# A nanobody against a Streptomyces YlxR family protein

The starting design is a 122-residue nanobody, modelled against a YlxR family protein from Streptomyces, possibly a single domain of it. All structures and binding effects here come from computation, not experiment.

Target sequence: MSGRTRVQACPERTCIGCRQRSARDDLLRAVVIEGRCVPDPRGTLPGRGAYVHPVPACYELAVRRRAFPRAYRTQGPLDTGELARLIGRAEAQETHQT

Starting nanobody: QVQLQESGGGLVQAGGSLRLSCAASGSISRIVGMGWYRQAPGKEREFVATIMPSGKTFYADSVKGRFTISRDNAKNTVYLQMNSLKPEDTAVYYCAVLLRGGGDGGLLTWYWGQGTQVTVSS

Backbone model:
């Protein structure tokens, strides 16, 4: 019997930075496409996902611990620049207009 | 669209306390996290603290144990209680809100307040 239930309010995933289980909605999913770690904020891209809190502390821990290559089981260079810009671009979004 | 209003900054002696507030209004149902960044003159803006929808909190190492972030979900207001302030805490403090899937079609987007000055004199 492999059913689902609505009893769980929110699915959980492990943040690869701080290594804590957290509500999926607290986490940013990212997948690897052609050697690039691509942010997947809506969770719609296919492939193996890695999850990280979208805060600098968890991103930096993941980089320092080499968690992204480990999560994706890749040996070659992995470009996390898109993800870093998304998390680190917190200051780049200073406008308040649409 | 999210609008942010900060308050609570000011001048305080070293060892003192301040409490910052930031009220968010507008399209607030997609807020992923609310937090604070700060920028001292001549330095890059740096992370201070964030609180996630689940209530989980994150702090920069330089403020752990001295600062406490909290949120009033009914008012969509985030607070930063700053205790044991040091001169190196002097900065403009910016409220920041991260939205999931906002008006930009599915990317996480940061929105910023205008900033509130905190000055800690020795």
């Amino acid at each position: 019997m492999s059913g689902r239930t609505r009893v769980q309010a929110c699915p959980e995933r492990t943040c690869i930075g701080c290594r804590q289980r957290s509500a999926r909605d607290d986490l940013l999913r990212a997948v690897v496409i052609e050697g690039r770690c691509v942010p997947d904020p809506r969770g719609t891209l296919p492939g193996r996902g890695a999850y990280v809190h979208p805060v600098p502390a968890c991103y930096e821990l993941a980089v320092r611990r080499r968690a992204f290559p480990r999560a994706y089981r890749t040996q070659g260079p992995l470009d996390t620049g898109e993800l870093a810009r998304l998390i680190g671009r917190a200051e780049a979004q200073e406008t308040h207009q649409t | 669209q999210v609008q942010l209003q900060e308050s609570g900054g000011g001048l305080v002696q070293a060892g003192g306390s301040l409490r910052l507030s930031c009220a968010a209004s507008g399209s607030i149902s997609r807020i992923v996290g609310m937090g604070w960044y700060r920028q001292a003159p001549g330095k890059e803006r740096e992370f201070v603290a964030t609180i996630m929808p689940s209530g989980k909190t994150f702090y920069a190492d330089s403020v752990k144990g001295r600062f406490t972030i909290s949120r009033d979900n009914a008012k969509n207001t985030v607070y930063l209680q700053m205790n044991s302030l040091k001169p190196e805490d002097t900065a403009v403090y910016y409220c920041a809100v991260l939205l999931r899937g906002g008006g930009d079609g599915g990317l996480l987007t940061w929105y910023w307040g205008q900033g509130t000055q905190v000055t800690v004199s020795s």

Residues are numbered sequentially along each chain, without an antibody numbering scheme. The binder's CDR2 lies against target Asp26, His53 and Val55. CDR3 reaches target Leu28, Pro41, Pro54, Leu86 and Ala90, while framework residues meet target Pro56 and the C-terminal stretch. Each candidate is built from the best design so far, called the reference, and compared with it.

## CDR2 and CDR1 around target Asp26 and His53

What does F58Y, which adds a hydroxyl to a CDR2 ring, do?

Prediction: Computed binding goes down. Binder Phe58 rests against target His53, Val55 and Cys58. The tyrosine candidate has no reliable pose, so its contacts cannot tell us why.

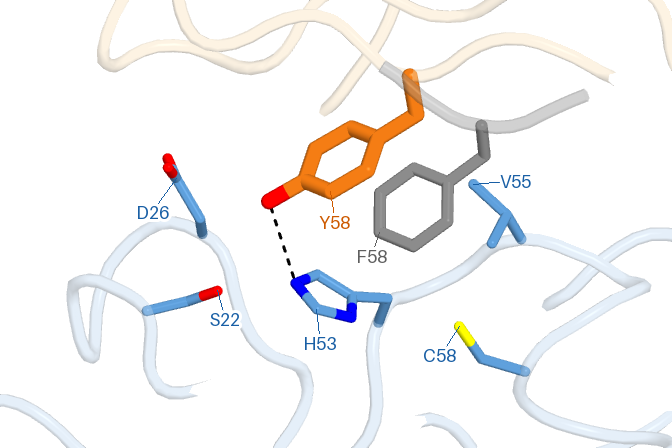
F58Y near target His53, Val55 and Cys58, with the old side chain gray, the new one orange and target residues blue. Dashes in these pictures mark polar contacts in a single prediction; the text counts only contacts that most of the models share.

How does M52L, in the same loop, fare?

Prediction: It is expected to help. Binder Met52 contacts target Asp26, and leucine adds target Pro54. The pose shifts, bringing binder Pro53 onto Asp26 too. A shorter, less flexible hydrophobic side chain may fit here more snugly. This candidate becomes the reference.

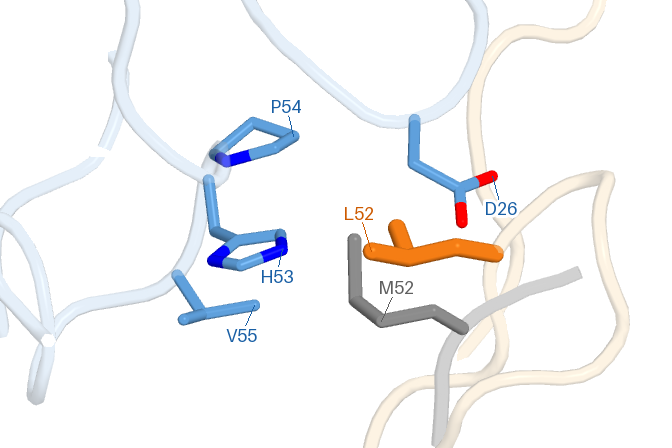
M52L beside target Asp26, His53 and Pro54.

What about V32F in CDR1?

Prediction: Computed binding goes up sharply. Binder Val32 has no consistent contact, whereas phenylalanine reaches target Asp26, Leu27, Leu28 and Pro54, probably covering a largely nonpolar patch that valine cannot. In the shifted pose, binder Arg100 also hydrogen-bonds to the backbone of target Asp25. The mutation joins M52L in the reference.

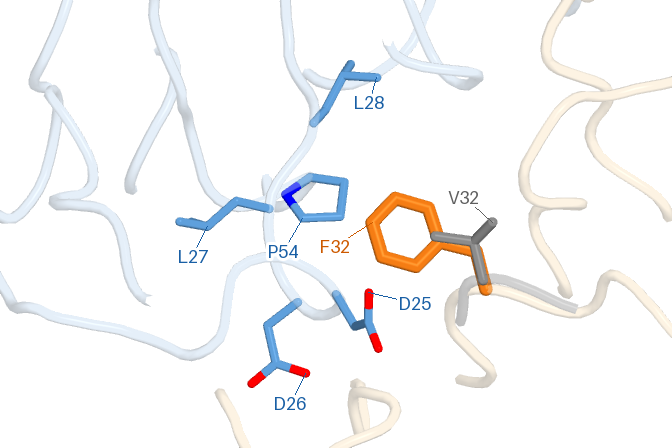
V32F among target Asp26, Leu27, Leu28 and Pro54.

What does F58Y do in this background?

Prediction: The candidate is predicted to bind much worse. Tyrosine stays against target His53 and Val55 and gains a hydrogen bond to His53, but leaves target Cys58. These changes do not obviously explain so large a drop.

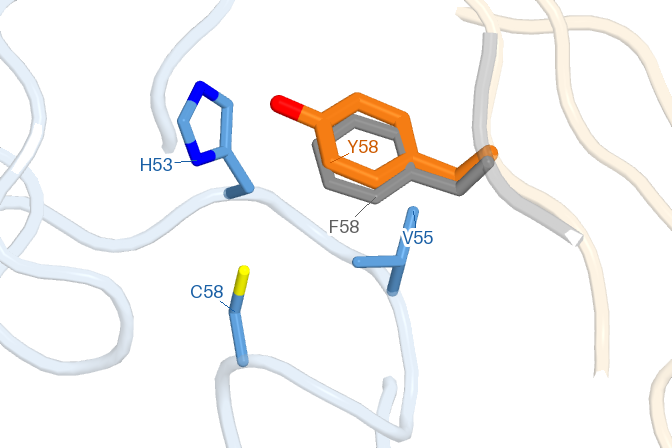
F58Y with target His53, Val55 and Cys58.

## CDR3 near target Leu86 and Arg42

What happens with W110L?

Prediction: It is expected to hurt badly. Binder Trp110 lies against target Ala90 and hydrogen-bonds to the backbone of target Leu86. Leucine, smaller and without a side-chain donor, only grazes Leu86, which plausibly accounts for the loss in this background.

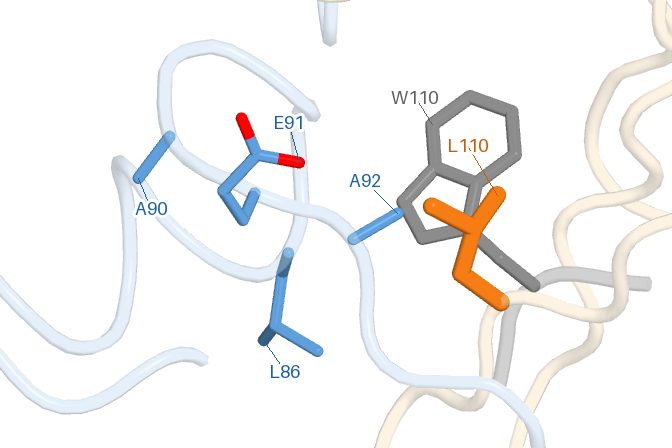
W110L near target Leu86 and Ala90.

How does the loop take G105P?

Prediction: Computed binding falls. Glycine and proline both just brush target Arg42. Proline restricts the backbone, but the contacts offer no clear cause.

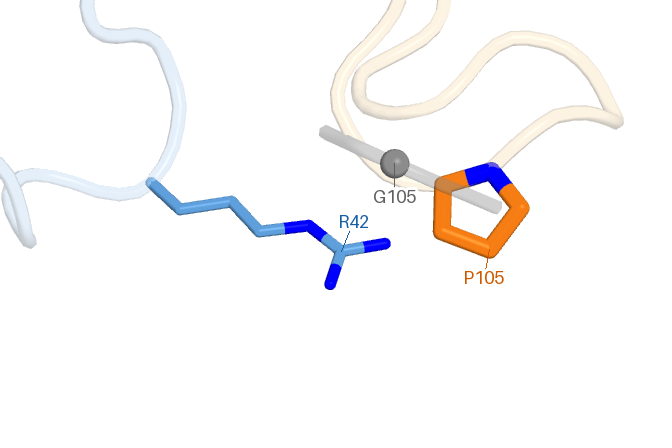
G105P near target Arg42.

What about G105N together with R30Q in CDR1?

Prediction: The pair is predicted to bind worse. Neither arginine nor glutamine at binder position 30 holds a contact, and Asn105 loses glycine's faint touch on target Arg42. The mutations also remove a positive charge and some loop flexibility, but their effects cannot be separated.

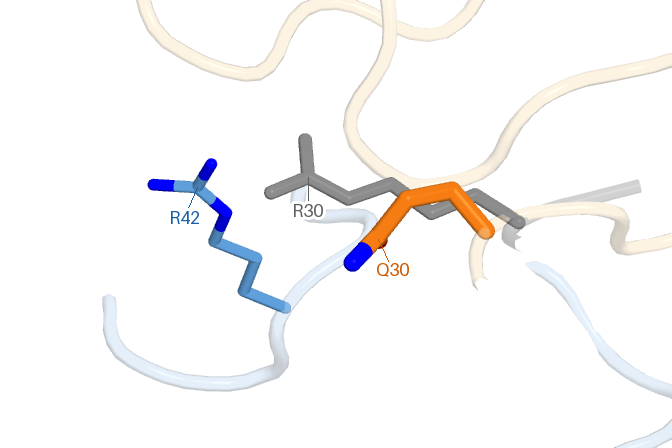
R30Q, with target Arg42 drawn.

## CDR2 along target Gln20, Asp26 and Val55

What does an aromatic ring do at position 52, in L52Y?

Prediction: Computed binding drops steeply. Binder Leu52 now sits among target Asp26, His53 and Pro54. Tyrosine may be too bulky for that space, though its pose is too uncertain to confirm this.

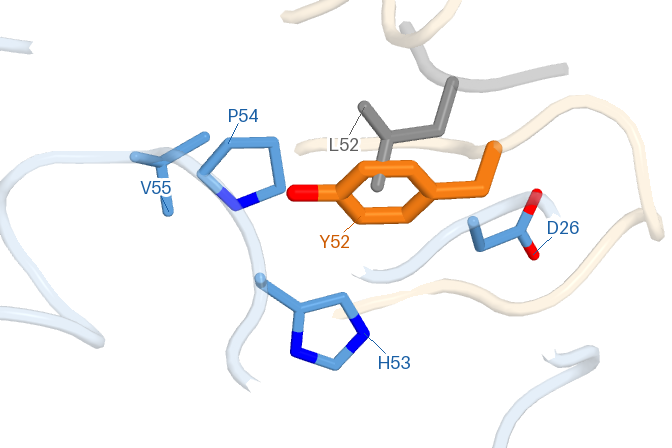
L52Y near target Asp26, His53 and Pro54.

And P53S, next door?

Prediction: It is expected to hurt a great deal. Binder Pro53 presses on target Asp26, which serine hardly reaches. The pose moves, and binder Ser54 loses its backbone hydrogen bond to Asp26. Proline may be holding this turn in shape.

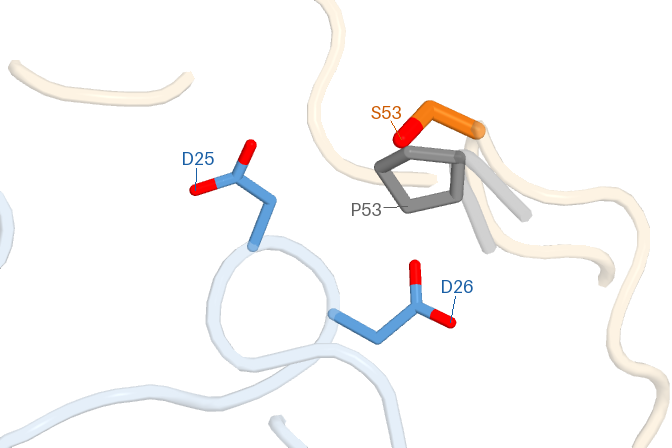
P53S beside target Asp25 and Asp26.

What if L52Y is combined with G101Y in CDR3?

Prediction: This candidate is predicted to bind far worse. In the reference, binder Gly101 lightly touches target Pro41 and Arg42, and neither new tyrosine can be placed with confidence. L52Y alone already gives a large drop, so little can be learned about G101Y.

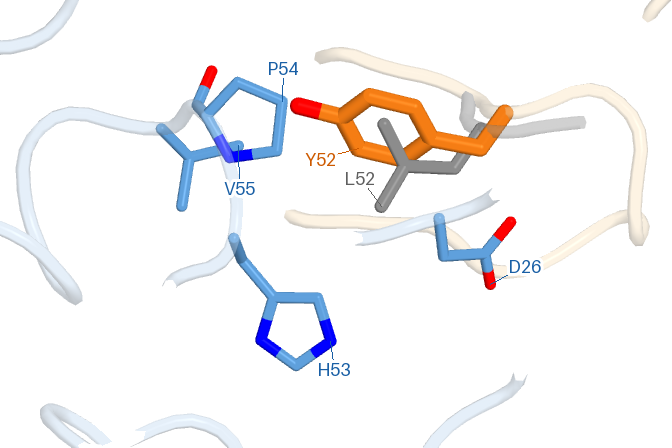
L52Y laid onto the earlier design's pose, near target Asp26, His53 and Pro54.

What comes of replacing a ring with a charged chain, in F58K?

Prediction: Computed binding is essentially unchanged, and the reference stays. Lysine lies against target His53 and Val55, presumably through its hydrocarbon stem, while the pose shifts and binder Phe47 also reaches Val55. Like tyrosine, lysine gives up target Cys58, so that loss alone is unlikely to explain F58Y.

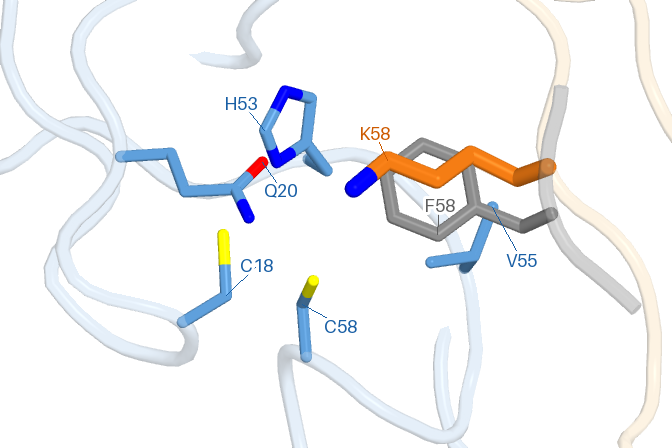
F58K with target His53, Val55 and Cys58.

How do P53S and K56R behave together?

Prediction: Computed binding goes down a long way. Binder Ser53 hydrogen-bonds to target Asp26. Arg56 keeps lysine's bond to target Gln20 and adds bonds to target Ser22 and the Arg21 backbone. P53S is also costly alone, suggesting that extra hydrogen bonds do not make up for the proline.

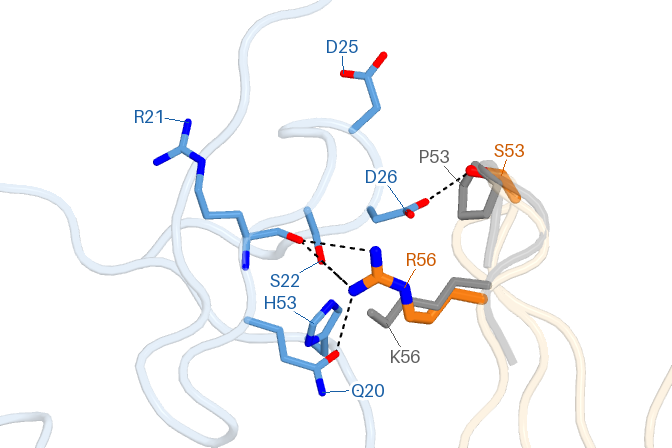
P53S and K56R near target Gln20, Arg21, Ser22 and Asp26.

What about L52V with K56Y?

Prediction: The combination is expected to hurt. Binder Val52 keeps target His53 but trades Asp26 and Pro54 for Val55. Tyr56 rests on target Cys18 and Gln20 without lysine's hydrogen bond. In the altered pose, binder Arg30 gains a salt bridge to target Asp26, while binder Ser54 loses its backbone bond there. Neither mutation can be singled out.

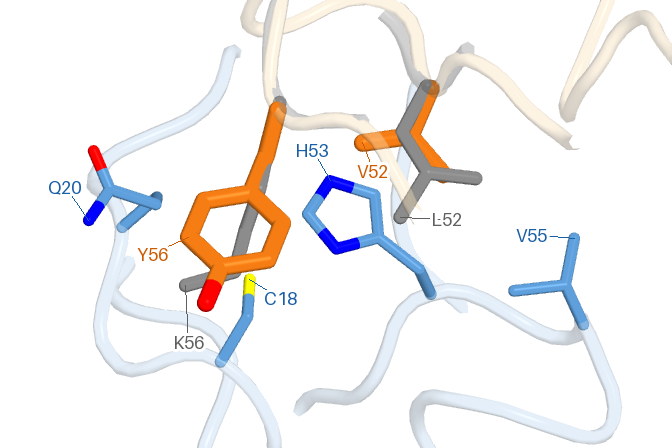
L52V and K56Y near target Cys18, Gln20, His53 and Val55, with the old binder laid onto the new pose.

## The three CDRs across target Pro41, Pro54 and Leu86

What does a hydroxyl do in CDR1, with F32Y?

Prediction: Computed binding stays about level. The ring leaves target Asp26, Leu27, Leu28 and Pro54 for Pro41, hydrogen-bonding to its backbone. As the pose shifts, binder Arg30 engages target Asp25 and binder Arg100 lets go of it. Gains and losses seem to cancel, and Phe32 is kept.

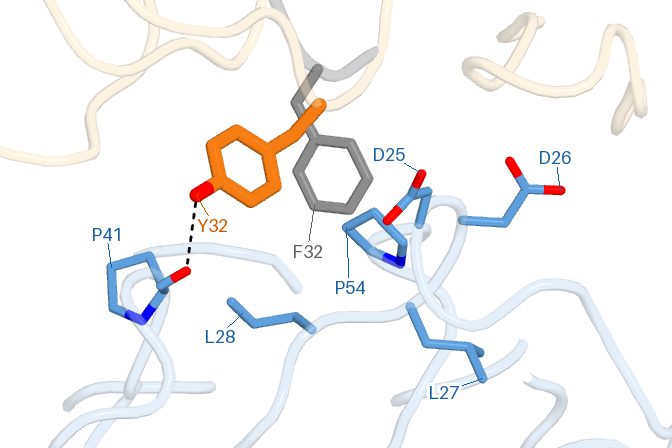
F32Y with target Asp26, Leu28, Pro41 and Pro54.

How does leucine's isomer fare, in L52I?

Prediction: It is predicted to bind much worse, with no dependable pose. Isoleucine branches closer to the backbone, which may spoil the fit that leucine finds among target Asp26, His53 and Pro54. Shape appears to matter here as well as size.

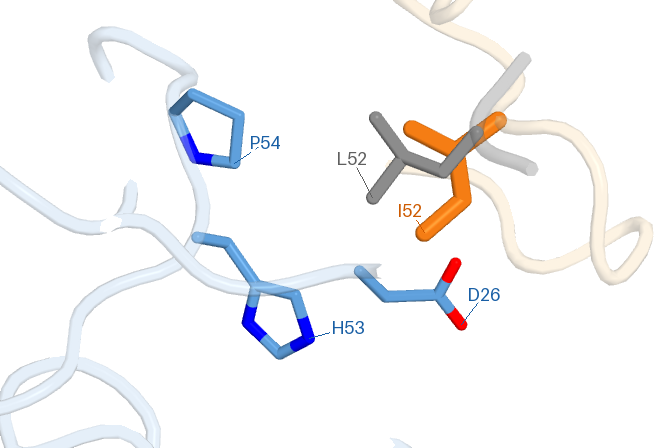
L52I near target Asp26, His53 and Pro54.

What happens when G33S in CDR1 accompanies W110L?

Prediction: Computed binding goes up, and both mutations enter the reference. Binder Ser33 skims target Pro54, where glycine had no stable contact. Leu110 lacks tryptophan's hydrogen bond and its contact with target Ala90, but now settles against target Leu86. The pose shifts: binder Phe32 moves to target Pro41 while keeping Leu28, binder Tyr37 meets target Pro56, and binder Arg30 bonds to the target Asp25 backbone.

W110L alone is very costly in the same background, so Ser33 seems to enable an arrangement that suits leucine. G33S is untested on its own.

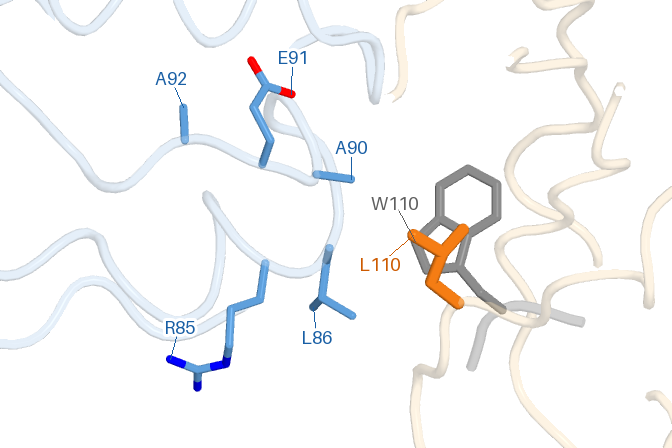
W110L near target Leu86 and Ala90.

What about F32Y paired with L98N in CDR3?

Prediction: The pair is expected to hurt severely, and the pose becomes uncertain. In the reference, binder Phe32 covers target Leu28 and Pro41, and binder Leu98 contacts target Leu86. A polar asparagine may suit that leucine poorly, but F32Y's earlier neutral result came in another background, so the cause remains open.

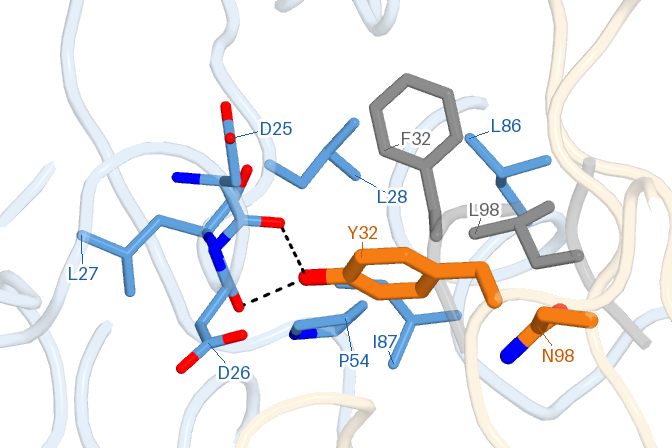
F32Y and L98N near target Leu28, Pro54 and Leu86.

How does F58Y fare with Ser33 and Leu110 present?

Prediction: Computed binding hardly moves, and the mutation is not kept. Binder Phe58 contacts target His53 and Val55, while tyrosine retains only Val55. Given the earlier drops, the hydroxyl's cost appears to depend on the surrounding design.

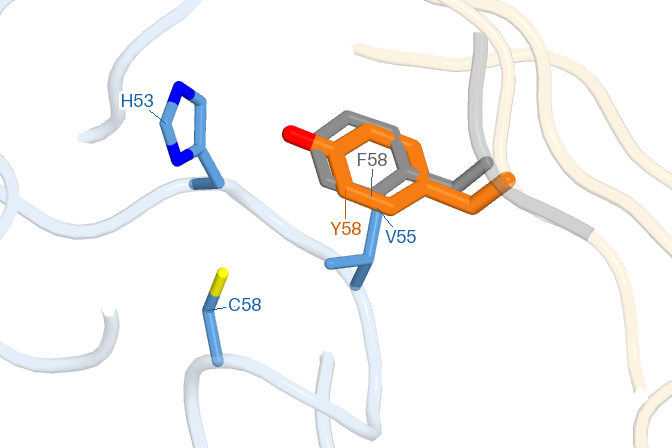
F58Y beside target His53 and Val55.

And G105P in this background?

Prediction: The candidate is predicted to bind about as well as the reference, which stays. Proline makes a marginal contact with target Arg42, where glycine has no steady one. Binder Arg45 gains a salt bridge to target Glu94, with no evident net benefit.

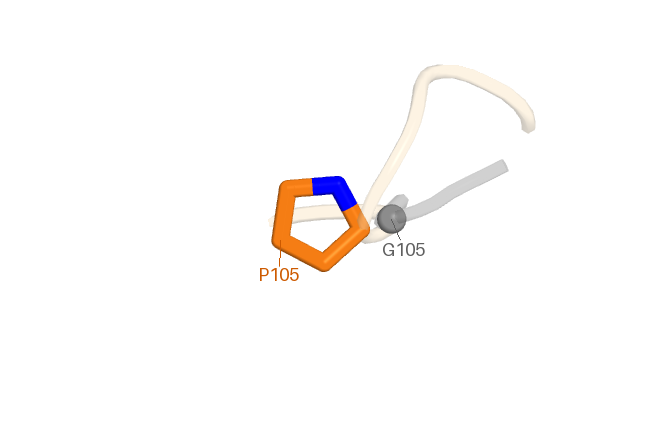
G105P, with no target residue close enough to be drawn.

## What this target wants from a binder

The best design carries V32F, G33S, M52L and W110L. It is predicted to bind far better than the start, with a confidently modelled interface.

Final nanobody: QVQLQESGGGLVQAGGSLRLSCAASGSISRIFSMGWYRQAPGKEREFVATILPSGKTFYADSVKGRFTISRDNAKNTVYLQMNSLKPEDTAVYYCAVLLRGGGDGGLLTLYWGQGTQVTVSS

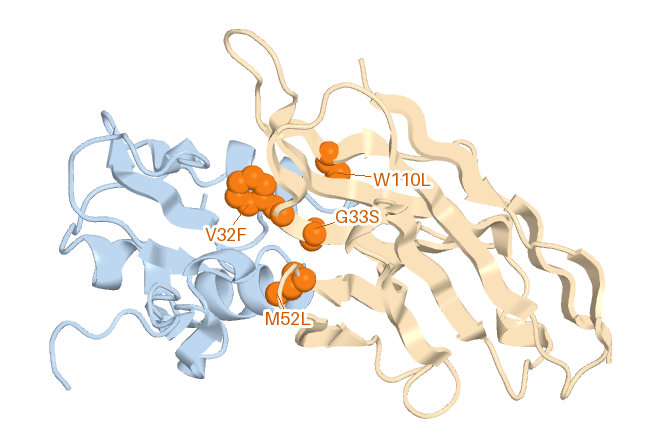
The final complex, with the target pale blue, the binder pale orange and side chains that differ from the start as orange spheres.

The predictions favor well-fitted nonpolar contact. Binder position 32 prefers an aromatic ring to valine, ending up by target Leu28 and Pro41. Position 52 favors leucine against target Asp26, His53 and Pro54, followed by Pro53 and Ser54, which hold Asp26 through packing and hydrogen bonds. Binder Leu98, Leu108 and Leu110 gather around target Leu86, though Leu110 is favored only alongside Ser33. At position 58, phenylalanine covers target His53 and Val55, and lysine does about as well where tested.

The predictions argue against tyrosine or isoleucine at binder position 52, serine at 53, and replacing Trp110 with leucine alone. Tyrosine at 58 and proline at 105 are neutral at best. Extra hydrogen bonds do not reliably raise computed binding, and a mutation is worth reassessing whenever the pose changes.